Student: The target is a PqqD family protein from unclassified Nitrospirota: MNTSDTSENSILEKVFIKDPDIVTRKIAGELFIVPIKGKLADMQQIYTLDPVAEYIWQELGSGKNLSNIRNSIIEKFEVTEETADSDLREFISELLNAGLIRE

The starting nanobody, numbered sequentially rather than by an antibody scheme, is: QVQLQESGGGLVQPGGSLRLSCAASGRTIGPFRMGWFRQAPGKGREFVASISGKDGSTDYTDSVKGRFTISRDNAKNTMYLQMNNLKPEDTATYYCAREGYLRLYGREENYYHWGQGTQVTVSS

The two are predicted to dock like this:
Amino acid sequence: MNTSDTSENSILEKVFIKDPDIVTRKIAGELFIVPIKGKLADMQQIYTLDPVAEYIWQELGSGKNLSNIRNSIIEKFEVTEETADSDLREFISELLNAGLIRE
Amino acid sequence: QVQLQESGGGLVQPGGSLRLSCAASGRTIGPFRMGWFRQAPGKGREFVASISGKDGSTDYTDSVKGRFTISRDNAKNTMYLQMNNLKPEDTATYYCAREGYLRLYGREENYYHWGQGTQVTVSS
């Protein structure tokens, strides 16, 4: 059910899950996300993440809604609510467009 | 969200110079790769130049090498494109862009944030 009365705020209540058809691997401290297409890793769609994005990615598997994740970003990185909100919404949109997460 | 605003376009004679600016707000550009793209009338958007947020390394399309220089000033949250020896074929709307959090390996476009564009016209 889409509760779109103010649209931007309703996304904060949502919980997203990771696509089960991906593999993640940490190499030299950097997280790589590799989609699996068929039975093989898709080497042309390997993604990397900066530290804030990596933190958000790890939090997405925990069952938290986006409002809770935003609060965690504020505490972890000592950034403003505006910055955390912008970073989170931007990254979620990118992940949705890439098919790496879903509601 | 990051907002990008280009400035510095205009009308210039062949051989002239312009410096484009891309001011960012809402989020620092520091860690992100930034790029310039252009679109001439009736053509698709094409890559012009990019600059890494990590080490400042640059990349240019062949037609602008030696004439255009991309740079960034992270303290001012601004990227620049110095365009020298301009030619009529450089006429286009120039867009700045910031790479997203998801970055594909290689040179494929990963730009999710775009400015509104600034017009550069080079006419004899």

Tutor: All the structures and outcomes here are computed, so any statement about binding is a prediction rather than a measurement.

Student: What happens with R98H and R103K, both in the binder's CDR3?

Tutor: The pair is predicted to be damaging. R98 forms a salt bridge with target E90, and R103 makes a backbone-to-backbone hydrogen bond with target T48. The variant has no reliable placement. A shorter, mostly neutral histidine could forfeit the salt bridge, but the substitutions cannot be judged separately. The start remains the incumbent.

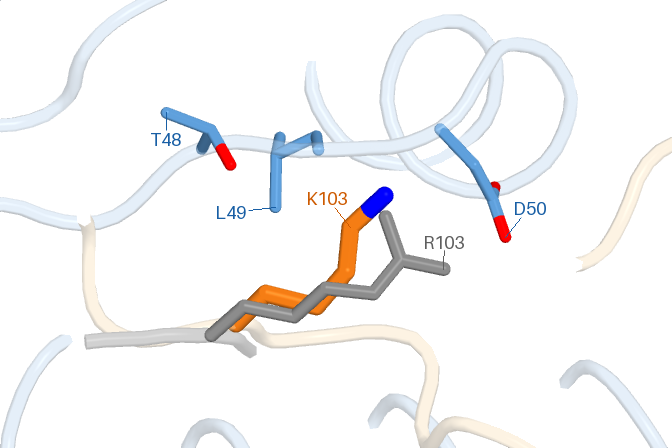
R103K beside target T48, L49 and D50, with the old side chain gray, the new one orange and target residues blue. The close-ups each come from a single predicted structure, whose polar contacts are dashed; the text counts only contacts that most of the models share.

Student: And G100S, in the same loop?

Tutor: It comes out behind in the prediction. The glycine only grazes target E90 and E94, yet with serine the binding mode becomes uncertain. Perhaps the loop needs glycine's small size or backbone freedom.

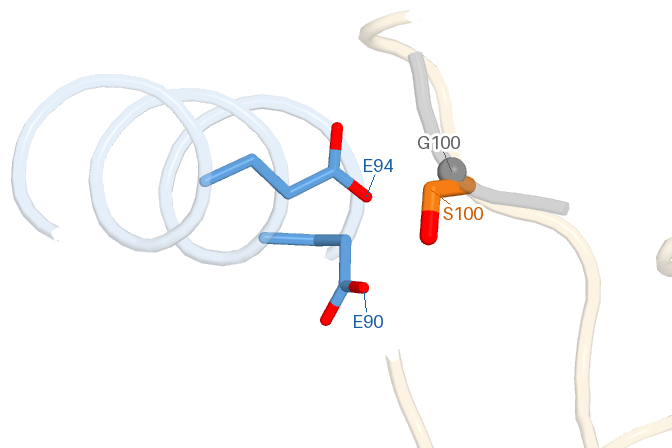
G100S with target E90 and E94.

Student: What about G100N?

Tutor: That is also predicted to be damaging, again without a dependable model of the complex. Two polar side chains now fare worse than none, which fits the same inference. G100 stays.

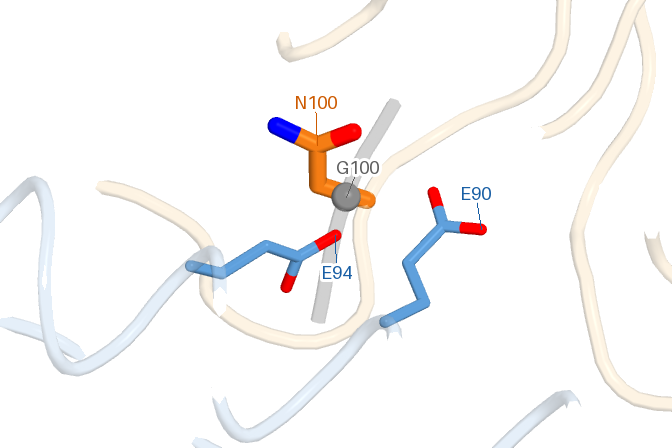
G100N with target E90 and E94.

Student: How does Y101F fare in CDR3?

Tutor: It comes out ahead in the prediction and becomes the incumbent. The tyrosine lies against target D50, A53, D87, E90, F91 and E94. Phenylalanine gives up the D50 contact and a hydrogen bond to D87, but keeps the rest, including a backbone hydrogen bond to E94. The ring seems to matter more than the hydroxyl, which may be costly to bury.

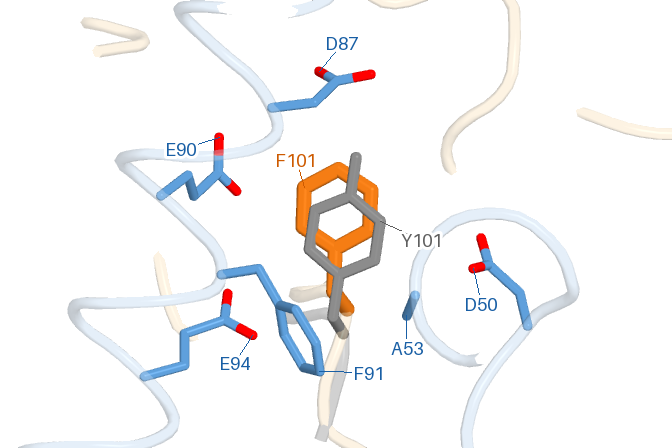
Y101F among target D50, A53, D87, E90, F91 and E94.

Student: What does L104R do, further along the loop?

Tutor: It is predicted to be advantageous and is carried forward. Leucine rests on target Q45 and Y47, arginine only on Y47. Arginine can pair well with an aromatic ring and suits an acidic target, but the contacts alone don't explain the gain.

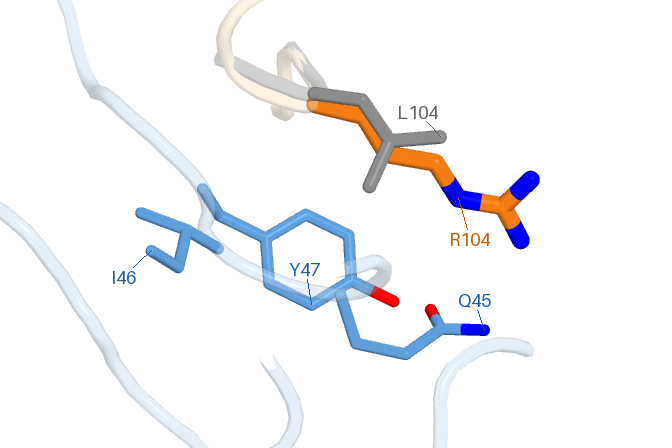
L104R near target Q45, I46 and Y47.

Student: Suppose we combine G100L and Y105M?

Tutor: That design falls far behind in the prediction, with no trustworthy placement. In the incumbent, Y105 leans on target F32 and I46 and bonds to the I46 backbone. Losing its ring may hurt, although the earlier designs suggest that replacing G100 could be harmful by itself.

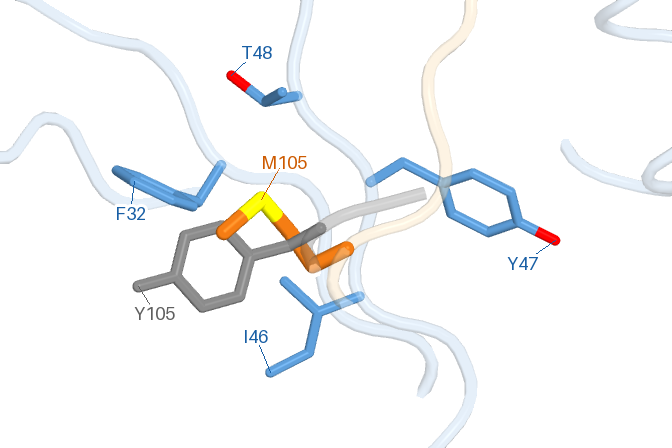
Y105M with target F32, I46, Y47 and T48.

Student: And F101I with L102H?

Tutor: The prediction is that they are severely damaging. F101 covers target A53, D87, E90 and F91, while L102 nestles among target Y47, F91, E94, L95 and L100. No convincing complex emerges after the change. Removing a ring and putting a polar group into a largely hydrophobic pocket are both plausible causes.

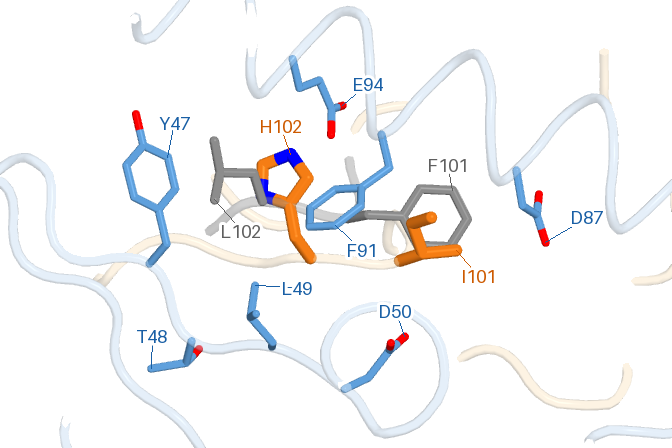
L102H and F101I with target Y47, T48, L49, D50, D87, F91 and E94.

Student: What about L102P alone?

Tutor: It comes out far behind in the prediction, and its position on the target is unresolved. Besides filling the pocket, L102 makes a backbone hydrogen bond to target E94. Proline lacks an amide hydrogen and constrains the loop, so it probably compromises both roles.

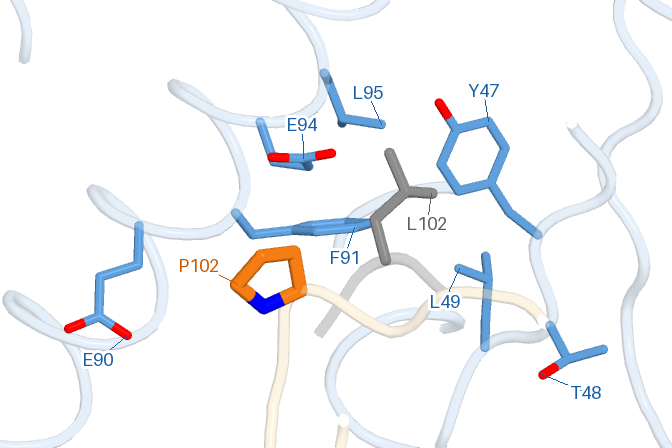
L102P with target Y47, T48, L49, E90, F91, E94 and L95.

Student: How about P31D in CDR1 with E109D in CDR3?

Tutor: Together they are predicted to be advantageous, giving a new incumbent. Neither original residue touches the target consistently. D31 now just brushes target D50, and D109 still has no lasting contact. Elsewhere in CDR1, R27 loses its salt bridge to target D87, T28 gains a hydrogen bond to it, and I29 settles onto target V52 and F77. Removing proline may let the loop rearrange, though neither substitution is tested alone.

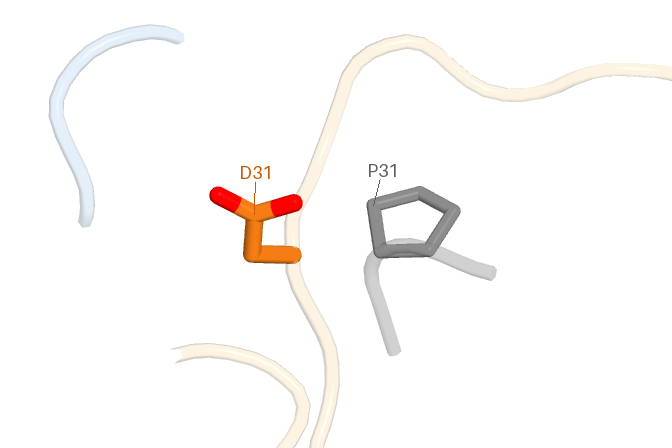
P31D, with no target residue near enough to be drawn.

Student: What follows from D31Y and CDR3's Y112I?

Tutor: This design comes out ahead in the prediction, and both are kept. Binder position 31 still only skims target D50, and isoleucine sits against target E94 as tyrosine did. Removing a negative charge near D50 might help, but the contacts reveal no clear cause.

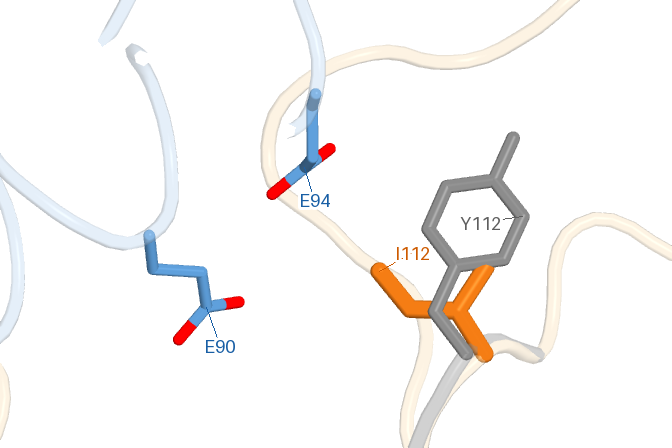
Y112I with target E90 and E94.

Student: And I29P with R103K?

Tutor: They are predicted to be damaging. I29 lies against target V52, F77, V79 and D87, with a backbone hydrogen bond to D87. Proline keeps none of this, although binder Y31 picks up V52. K103 retains the backbone bond to target T48, so the lost CDR1 contacts are the likelier explanation.

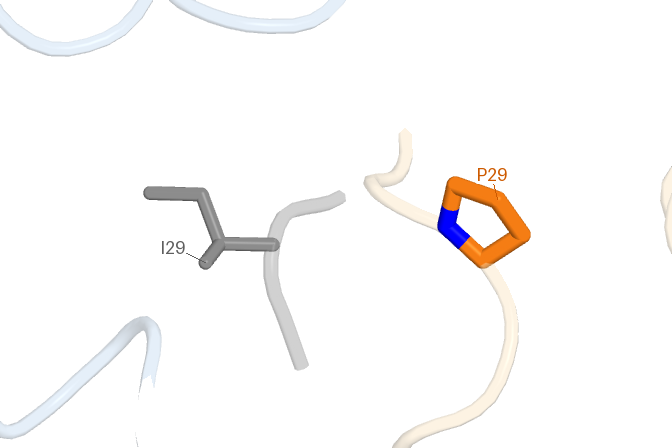
I29P, with the old binder laid onto the new pose and no target residue near enough to be drawn.

Student: What do F101L and I112P do?

Tutor: They put the design far behind in the prediction. L101 keeps the same target partners as the ring, but P112 hardly reaches target E94. Binder I29 also leaves target V52, F77 and V79. New contacts from binder Y31 to target D87 and binder L102 to target F91 apparently don't compensate. Either substitution could be responsible.

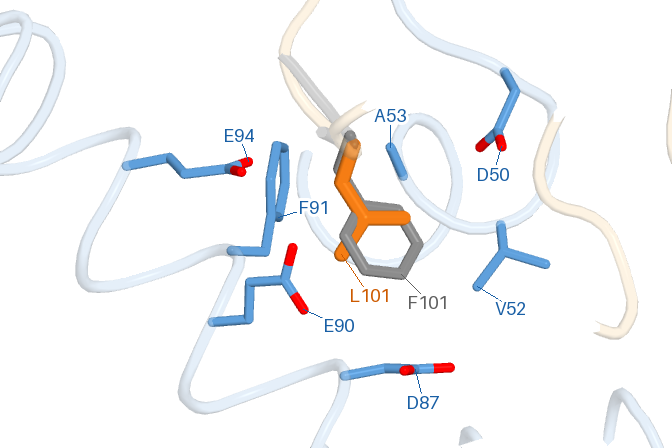
F101L with target D50, V52, A53, D87, E90, F91 and E94.

Student: How does the binder take R98Y with Y105I?

Tutor: The combination is predicted to be highly damaging. Y98 makes no consistent contact, so the salt bridge to target E90 is gone. I105 preserves the contacts with target F32, I46 and T48, including the backbone bond, and binder R103 now also rests on T48. That points toward the lost charge pair, without clearing Y105I.

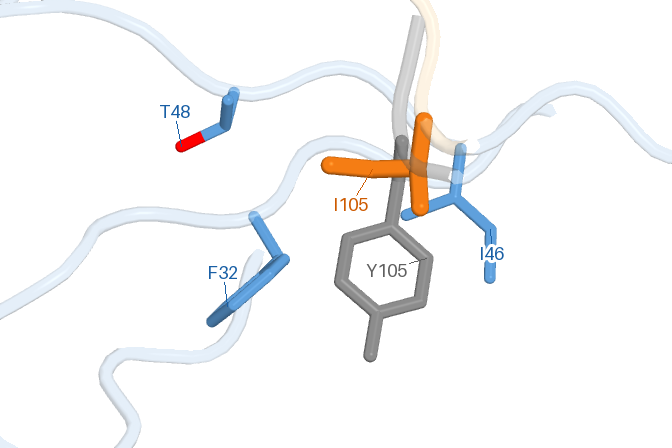
Y105I with target F32, I46 and T48.

Student: What about F101I by itself?

Tutor: It comes out far behind in the prediction. Isoleucine still touches target D87, E90 and F91 and keeps the backbone bond to E94, but loses A53. Binder I29 lets go of target V52, F77 and V79, while binder R27 gains hydrogen bonds to target S86. Hydrophobicity alone seems insufficient: a broad ring may both fill this site and support CDR1.

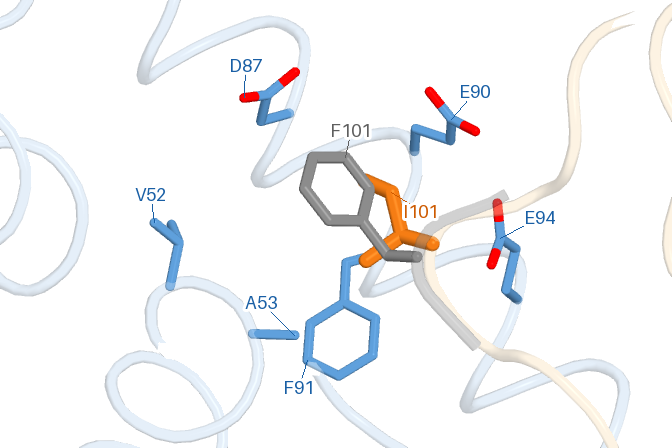
F101I with target V52, A53, D87, E90, F91 and E94.

Student: And Y31I together with L102G?

Tutor: Those are predicted to be very damaging, leaving no credible binding mode. Y31 has only a glancing contact with target D50, whereas L102 occupies the pocket by target Y47, L95 and L100. Emptying that pocket is the likelier cause, consistent with the other replacements of L102.

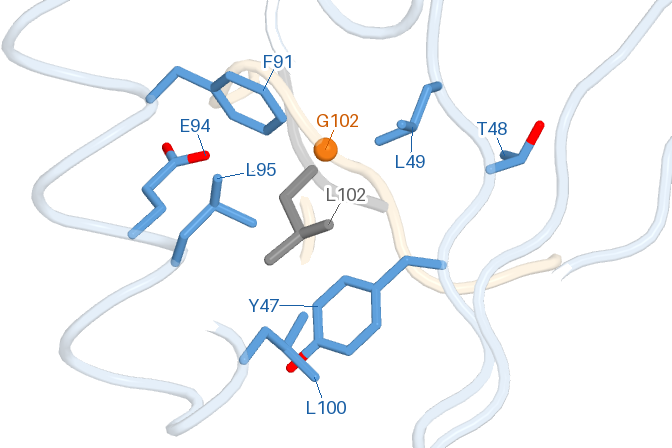
L102G with target Y47, T48, L49, F91, E94, L95 and L100.

Student: What happens with Y31N and CDR3's H113N?

Tutor: The prediction places them far behind the incumbent. H113 presses against target E90 and hydrogen-bonds to it, while N113 scarcely touches it. N31 loses the faint contact with target D50, and I29 again leaves its hydrophobic patch. The binder gains salt bridges from R27 to target D87 and R98 to target E94, plus a backbone bond from V2 to target E90. Those polar gains seem a poor trade for the lost packing.

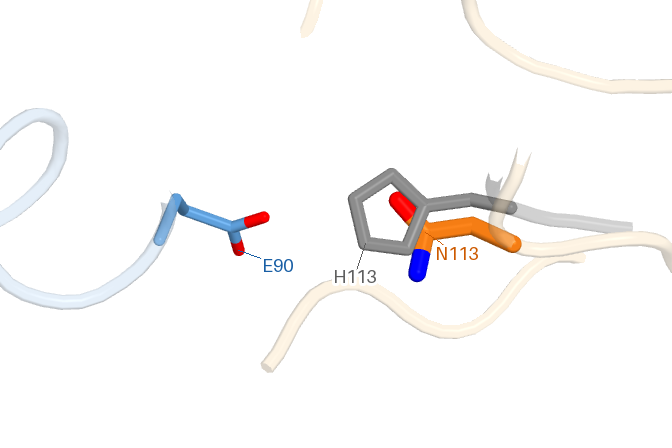
H113N near target E90, with the old binder laid onto the new pose.

Student: How about F101W with I112D?

Tutor: This pair is predicted to be advantageous and becomes the incumbent. Tryptophan keeps phenylalanine's contacts, adds packing against target V52 and E94, and hydrogen-bonds to target E90. Binder Y31 reaches V52 and binder R104 reaches target Q45, though H113 loses its hydrogen bond to E90. D112 puts a negative charge near E94, which should be unfavorable. The larger ring plausibly outweighs that, but its effect is not isolated.

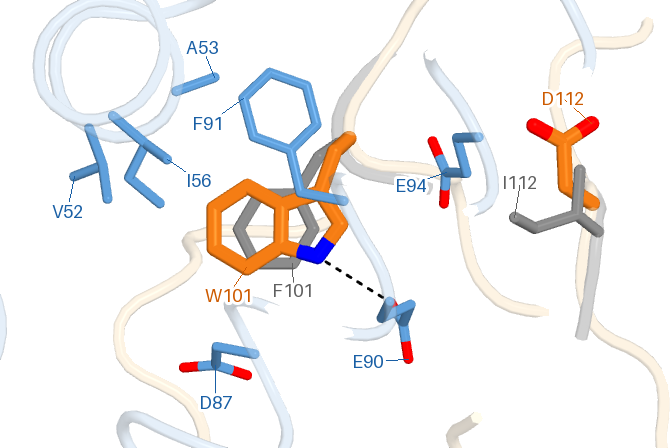
F101W and I112D with target V52, A53, I56, D87, E90, F91 and E94.

Student: Which design is best overall?

Tutor: That last one, which comes out far ahead of the start in the prediction and has a confidently modelled interface. It carries P31Y, Y101W, L104R, E109D and Y112D: QVQLQESGGGLVQPGGSLRLSCAASGRTIGYFRMGWFRQAPGKGREFVASISGKDGSTDYTDSVKGRFTISRDNAKNTMYLQMNNLKPEDTATYYCAREGWLRRYGREDNYDHWGQGTQVTVSS

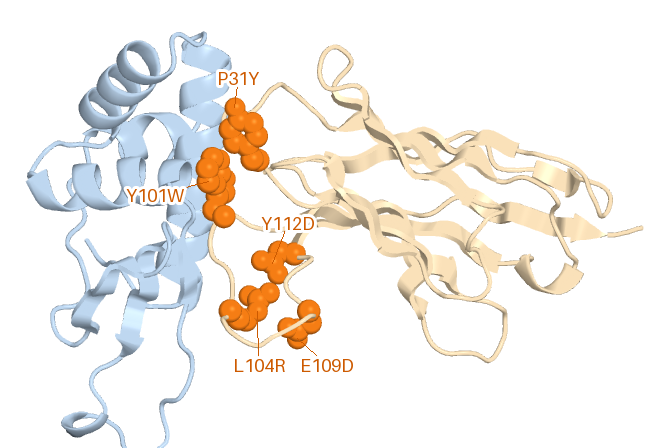
The whole final complex, with the target pale blue, the binder pale orange and side chains that differ from the start as orange spheres.

Student: So what does this target want from a binder?

Tutor: The predictions favor an aromatic ring at binder position 101, against target A53, D87, E90 and F91, with tryptophan in the best design. Beside it, they favor leucine at 102 for the pocket by target Y47, L95 and L100, and glycine at 100. Both 101 and 102 make backbone hydrogen bonds to target E94.

Further along CDR3, the favored arrangement has the backbones of R103 and Y105 bonded to target T48 and I46, with arginine at 104 over target Y47. Binder R98 supplies a positive charge for target E90, which binder H113 also touches. In CDR1, hydrophobic I29 covers target V52, F77 and V79, while T28 bonds to target D87.

The predictions disfavor a side chain at 100, an aliphatic residue at 101 and proline at 102. Less certainly, since the evidence comes from paired substitutions, they argue against a polar residue or glycine at 102, losing R98's charge, and anything that pulls I29 off its patch.